# Side-chain replacements in a nanobody against a VOC domain-containing protein

The target is a VOC domain-containing protein, shown here as a sequence that may be just one of its domains. The site combines strand residues with two loop segments, one holding a proline and a tyrosine, the other forming the end of the chain.

Target: MHVPEGFGVVTPYIFADGAEKYVRFLEAAFDAREIGRSMAPNGRIANCQLQFSVTTIMISEASEQFPATRAAHYLYVADADAAMAKAVQAGAEKIMDVGDMPYGDRQGGVRDPAGNIWWVSQRLTDEPYF

Starting nanobody: QVQLVESGGGLVQAGGSLRLSCTASGRTSSIFLMAWFRQAPGKERDRVSAINRSGTRTWYHDSVKGRFTISRDNAKNTVYLQMNSLKPEDTAVYYCAAAAVEPGSPDPFSSYWGQGTQVTVSS

Predicted structure:
């Protein structure tokens, strides 16, 4: 089995209304870096690949056949306070204040302009959750 | 849906011992982890110890290793923190906390907190 470097066996694939603007938001909010793209004949993004540290997600312009997706993501970060501030400055809406959680994370949460949720989590230990 | 009630705090001399208790009620079957936090005056709340549902995994902050022991009695829905060889720097309000998995929660895991119990260690 072959999986391209930086991809997971399960790789997120987000359909977004206004995918170009959403890619710029993710870069500003979470330091995602665009590593490549394919464009459709109508000038819209057919597939854009964004790298979050060592992992990759894909983004496409939504359509009538494949409408905008809605999901929640668990995003591990080195500094939850800084990451939350950056996400809000880039246009995300805070939905949970940053705090230390019983399960060993310092965590906050945002809803982004596309309506996706990001749980921004600094793991403070190497123990399992369960 | 889950309530936590702490007890066992008080005033003790350095070198002494206390046992804190935390009893959970409500929808306790959803709890997968219980923890003790503490907050000294002017400080942030710190995680002191934690124990999973089965009691097979425990965790301790380095500052309390060898002195504090966390345990649980599932028949009583109670978690204990045995605090030995207490030092003045252990003085804090101690909070019981629980993590649970509840469908439909806006948080990734639901967190519940007790009201806190004061521990004061005099020199």

Every structure and binding effect here comes from computation, not measurement. Residues are numbered sequentially along each chain, without an antibody numbering scheme. Each mutant is built on and compared with the best design so far, called the template.

## A98->S

What does A98->S do in the nanobody's CDR3? The mutant comes out level with the template in the prediction. Alanine and serine both only graze target P102, so the added hydroxyl seems to offer little. Binder F109 loses touch with target F130, and the template stays.

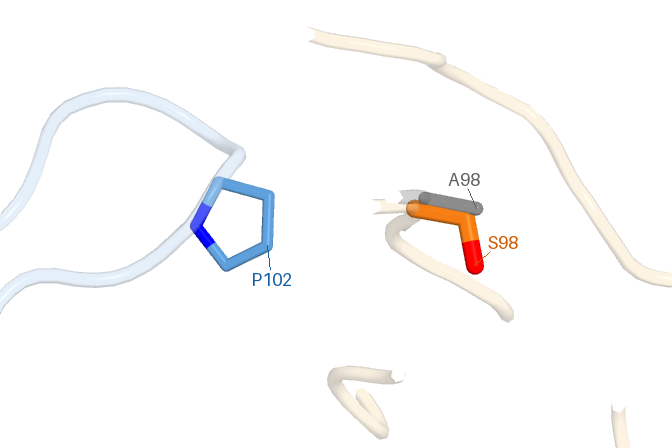
A98->S beside target P102, with the old side chain gray, the new one orange and target residues blue. The close-ups each come from a single predicted structure, whose polar contacts are dashed; the description keeps to bonds found in a majority of the models.

## A97->R/A99->L

How do two larger CDR3 side chains fare in A97->R/A99->L? The pair comes out far behind in the prediction and is dropped. The binder's alanines lie against target P102 and Y103 respectively, whereas the mutant cannot be placed reliably on the target. Crowding is a plausible cause, though neither replacement can be singled out.

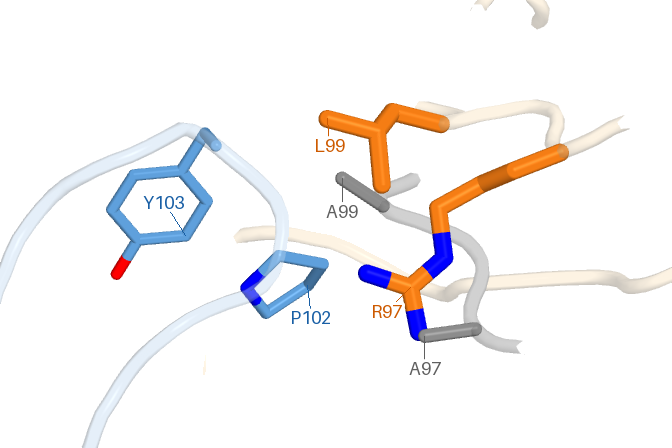
A97->R/A99->L with target P102 and Y103.

## R57->W

What follows from R57->W in CDR2? The prediction puts this mutant ahead, making it the template. Arginine rests against target P128. Tryptophan keeps that contact, reaches target E127 and hydrogen-bonds to the backbone of target F130, while binder L33 gains target Y103. A broad, rigid ring with its own hydrogen-bond donor probably suits this loop because it can cover and anchor it at once.

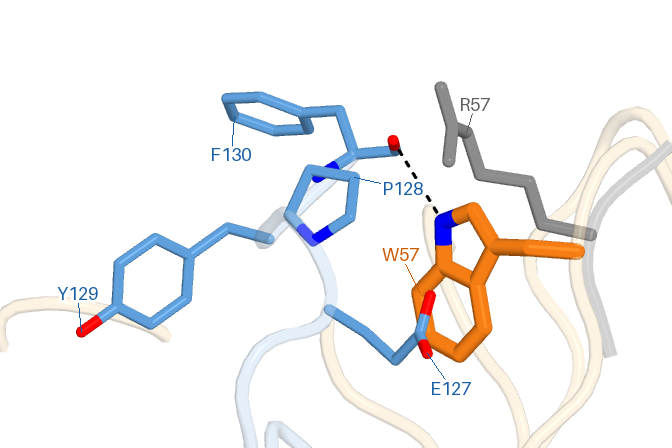
R57->W with target E127, P128, Y129 and F130.

## D107->G/S111->V

Where does D107->G/S111->V leave CDR3? It comes out ahead in the prediction, and both replacements are carried forward. Binder D107 only brushes target W119, and glycine brushes target M96 as well. Valine, like serine, lies against target P102. Binder R47 gains side-chain contact with that proline, while binder W113 loses it and binder A99 loses target Y103. Removing a charge near nonpolar residues could help, as could giving proline a more hydrophobic neighbor, but the two effects are not separated.

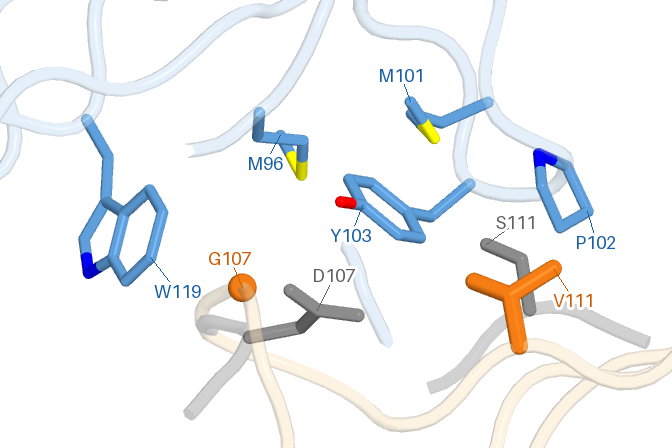
D107->G/S111->V with target M96, M101, P102, Y103 and W119.

## W57->I/P108->T

What happens with W57->I/P108->T, spanning CDR2 and CDR3? In the prediction it falls far behind, so the template is kept. Binder W57 holds the target's terminal loop, and binder P108 nestles against target Y74, Q107 and W119. The mutant has no dependable modelled position. Isoleucine cannot donate a side-chain hydrogen bond, and threonine lacks proline's rigid ring, so either or both might be responsible.

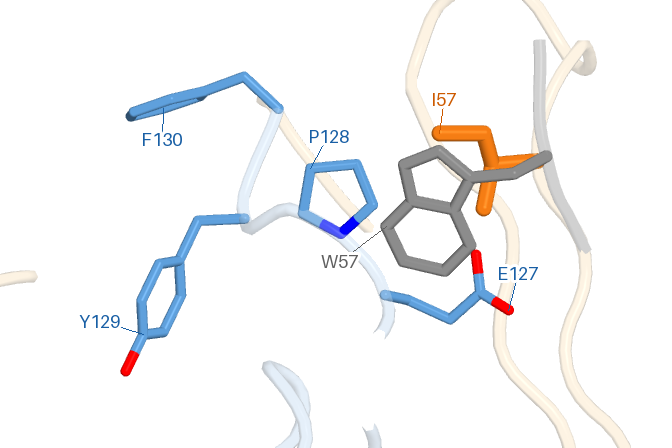
W57->I with target E127, P128, Y129 and F130.

## F32->E

What is the effect of F32->E in CDR1? This mutant comes out well behind in the prediction and is set aside. Phenylalanine sits against target Y129 and F130, whereas glutamate finds no lasting partner. Binder N52 loses target F130, and binder W57 loses both target P128 and its hydrogen bond. Binder P106 picks up target M96 and Q107, but binder E44 nears the like-charged target D81. A carboxylate seems ill suited to this aromatic patch, and the interface appears to shift as a result.

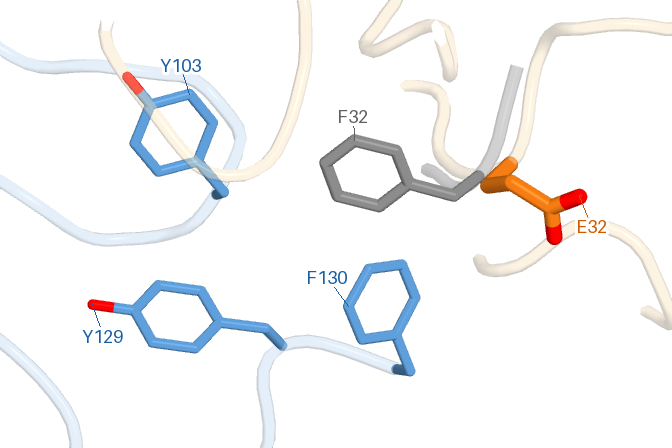
F32->E with target Y103, Y129 and F130.

## V101->A/V111->S

How does trimming two CDR3 valines with V101->A/V111->S compare? The prediction has it about even with the template, which stays. Alanine gives up the valine's contact with target F130, while serine still meets target P102. Binder A99 and W113 regain their earlier contacts. However, binder A35 loses target P102, binder F37 loses target M101, and the salt bridge from binder E44 to target R106 disappears. These changes may offset each other, and neither valine looks essential.

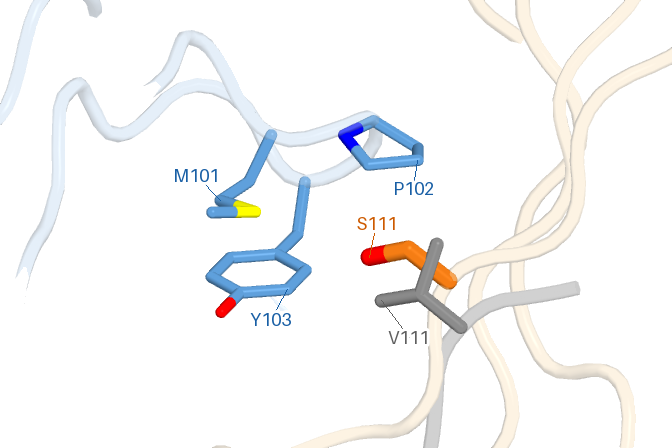
V111->S with target M101, P102 and Y103.

## N52->S/W57->K

What does N52->S/W57->K do in CDR2? It lands far behind in the prediction and is not kept. Serine loses the asparagine's contact with target F130. Lysine still hydrogen-bonds to that residue's backbone but no longer covers target E127 or P128, and binder F32 slips off target Y129. The hydrogen bond alone seems insufficient, although the serine may share the blame.

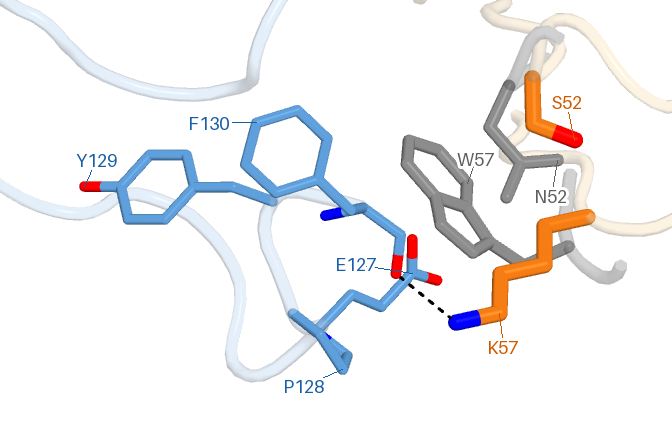
N52->S/W57->K with target E127, P128, Y129 and F130.

## L33->V/G104->D

How does the nanobody respond to L33->V in CDR1 with G104->D in CDR3? The mutant moves ahead in the prediction and becomes the template with both replacements. Valine keeps the leucine's contacts with target P102 and Y103. Binder A99 now meets both residues too, while binder F109 loses target Y129. The shorter side chain may let the target loop settle closer. Binder position 104 makes no persistent contact as glycine or aspartate, so the contacts cannot explain any part it plays.

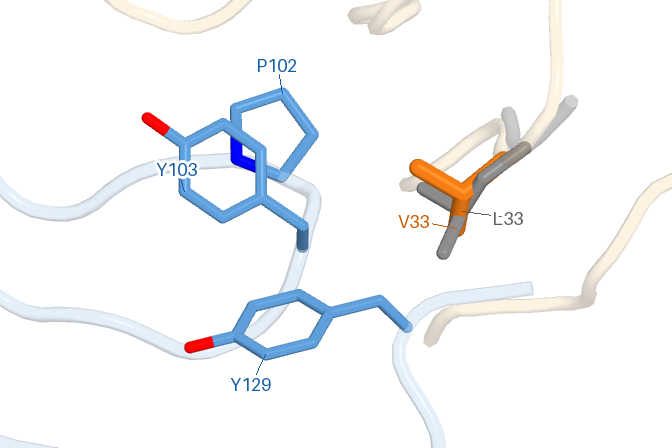
L33->V with target P102, Y103 and Y129.

## T56->S

Does T56->S in CDR2 matter? It comes out neither ahead nor behind in the prediction, and the template is unchanged. Neither side chain consistently reaches the target, so the missing methyl group probably had little to do there.

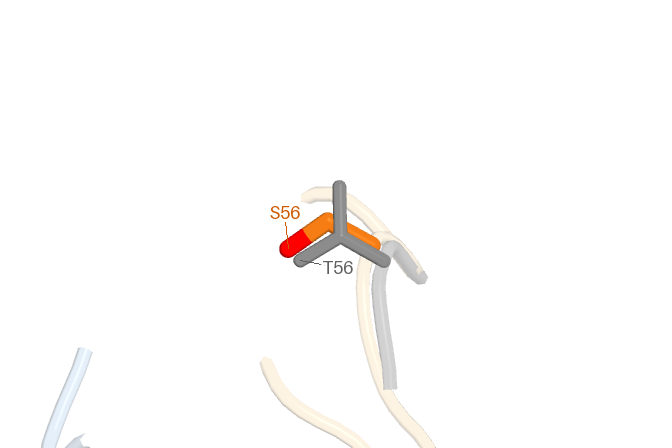
T56->S, with no target residue near enough to draw.

## S29->E

What about adding a charge to CDR1 with S29->E? Mutant and template are roughly tied in the prediction, so serine stays. Neither residue engages the target, which may be why the charge is tolerated. Elsewhere, binder P108 loses target M96.

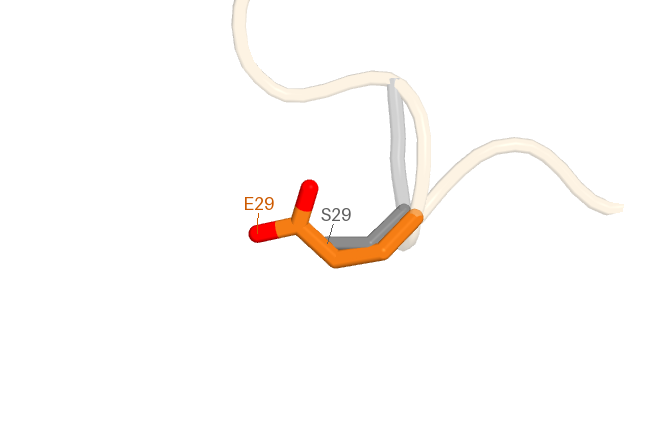
S29->E, with no target residue near enough to draw.

## S29->E/T56->S

What happens when they are combined as S29->E/T56->S? The prediction again comes out level, and the pair is not adopted. Both binder positions remain out of steady contact with the target, consistent with their separate results.

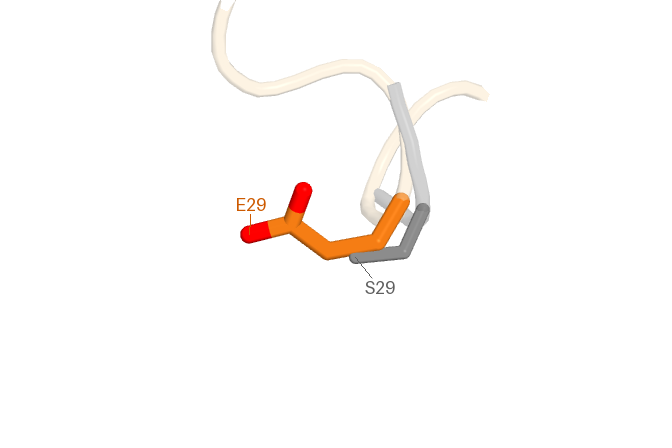
S29->E in the double mutant, with no target residue near enough to draw.

## G107->S/F109->I

How does G107->S/F109->I in CDR3 fare? It trails far behind in the prediction, leaving the template in place. Serine still skims target W119 but loses the glycine's light touch on target M96. Isoleucine, like phenylalanine, meets target Y103. Binder P108, between them, loses target Y74 and M96, and binder F32 loses target Y129. Giving up glycine's flexibility or phenylalanine's flat ring may reshape the loop.

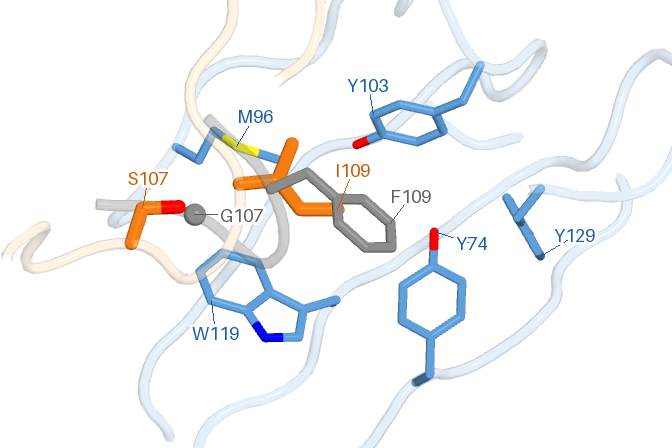
G107->S/F109->I with target Y74, M96, Y103, W119 and Y129.

## W57->L/V111->S

What results from W57->L in CDR2 with V111->S in CDR3? The prediction places the mutant far behind, and it is discarded. Leucine keeps target P128 but loses target E127 and the tryptophan's hydrogen bonds, which in this template reach the backbones of target P128 and F130. Serine still meets target P102, and binder A35, F37 and E44 lose the same contacts as with V101->A/V111->S. Binder R47 gains target G104 and a salt bridge to target E127. Since that earlier serine mutant held level, losing tryptophan is the likelier cause.

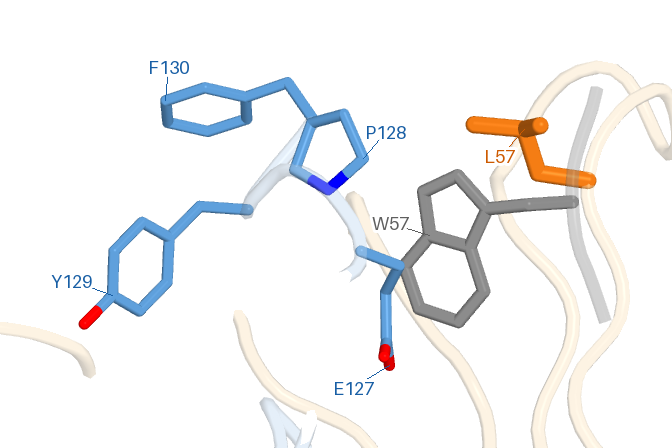
W57->L with target E127, P128, Y129 and F130.

## A99->M

What does A99->M do in CDR3? Methionine comes out far behind in the prediction, so alanine remains. The alanine's methyl group fits against target P102 and Y103, while the mutant yields no trustworthy model of the complex. Together with the earlier mutant carrying leucine here, this suggests too little room for a large side chain, even a hydrophobic one.

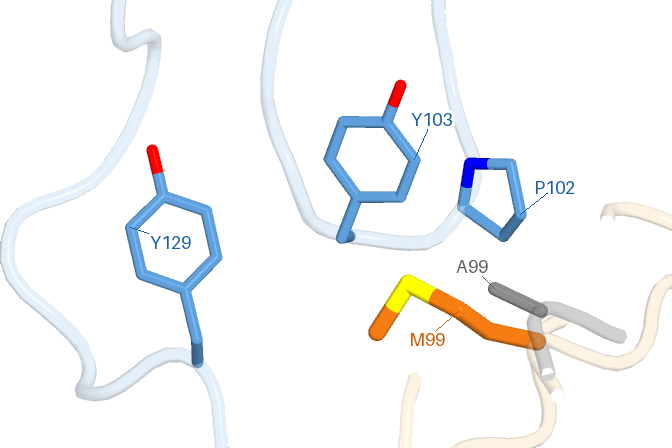
A99->M with target P102, Y103 and Y129.

## The resulting design

The best design carries L33->V/R57->W/G104->D/D107->G/S111->V. It comes out far ahead of the starting nanobody in the prediction, and its interface is modelled with confidence.

Final nanobody: QVQLVESGGGLVQAGGSLRLSCTASGRTSSIFVMAWFRQAPGKERDRVSAINRSGTWTWYHDSVKGRFTISRDNAKNTVYLQMNSLKPEDTAVYYCAAAAVEPDSPGPFSVYWGQGTQVTVSS

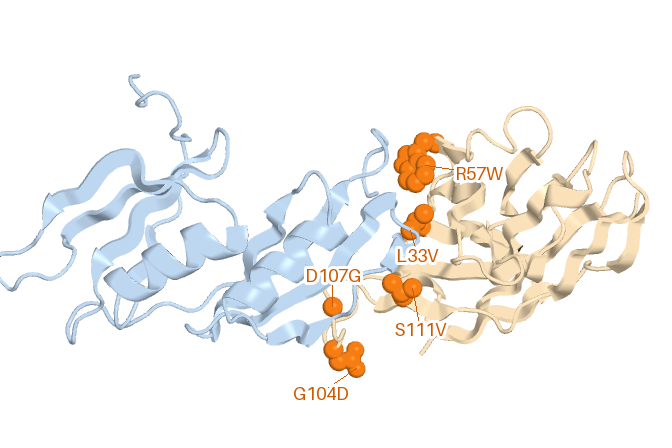
The whole final complex, with the target pale blue, the binder pale orange and side chains that differ from the start as orange spheres.

## What this target wants

The predictions favor a close, largely nonpolar fit around target P102 and Y103, supplied by binder V33, A35, F37, A97, A99, F109 and V111, with binder R47 hydrogen-bonding to the proline's backbone. Binder position 99 should stay small, and probably 97 too, though it was only changed in a pair.

At the target's terminal loop, the predictions favor aromatic rings: binder F32 against target Y129 and F130, and binder W57 covering target E127 and P128 while hydrogen-bonding to the backbone. Glutamate at binder position 32 is best avoided, and every mutant that gives up the tryptophan falls far behind, although each carries a second replacement.

Binder P108 meets target Y74, M96, Q107 and W119, and paired replacements suggest keeping it along with its neighbors G107 and F109. At the edge, binder E44 forms a salt bridge with target R106, while binder D46 lies near the like-charged target D100, an untested possible weakness. Binder positions 29 and 56 make little predicted difference with the replacements tried.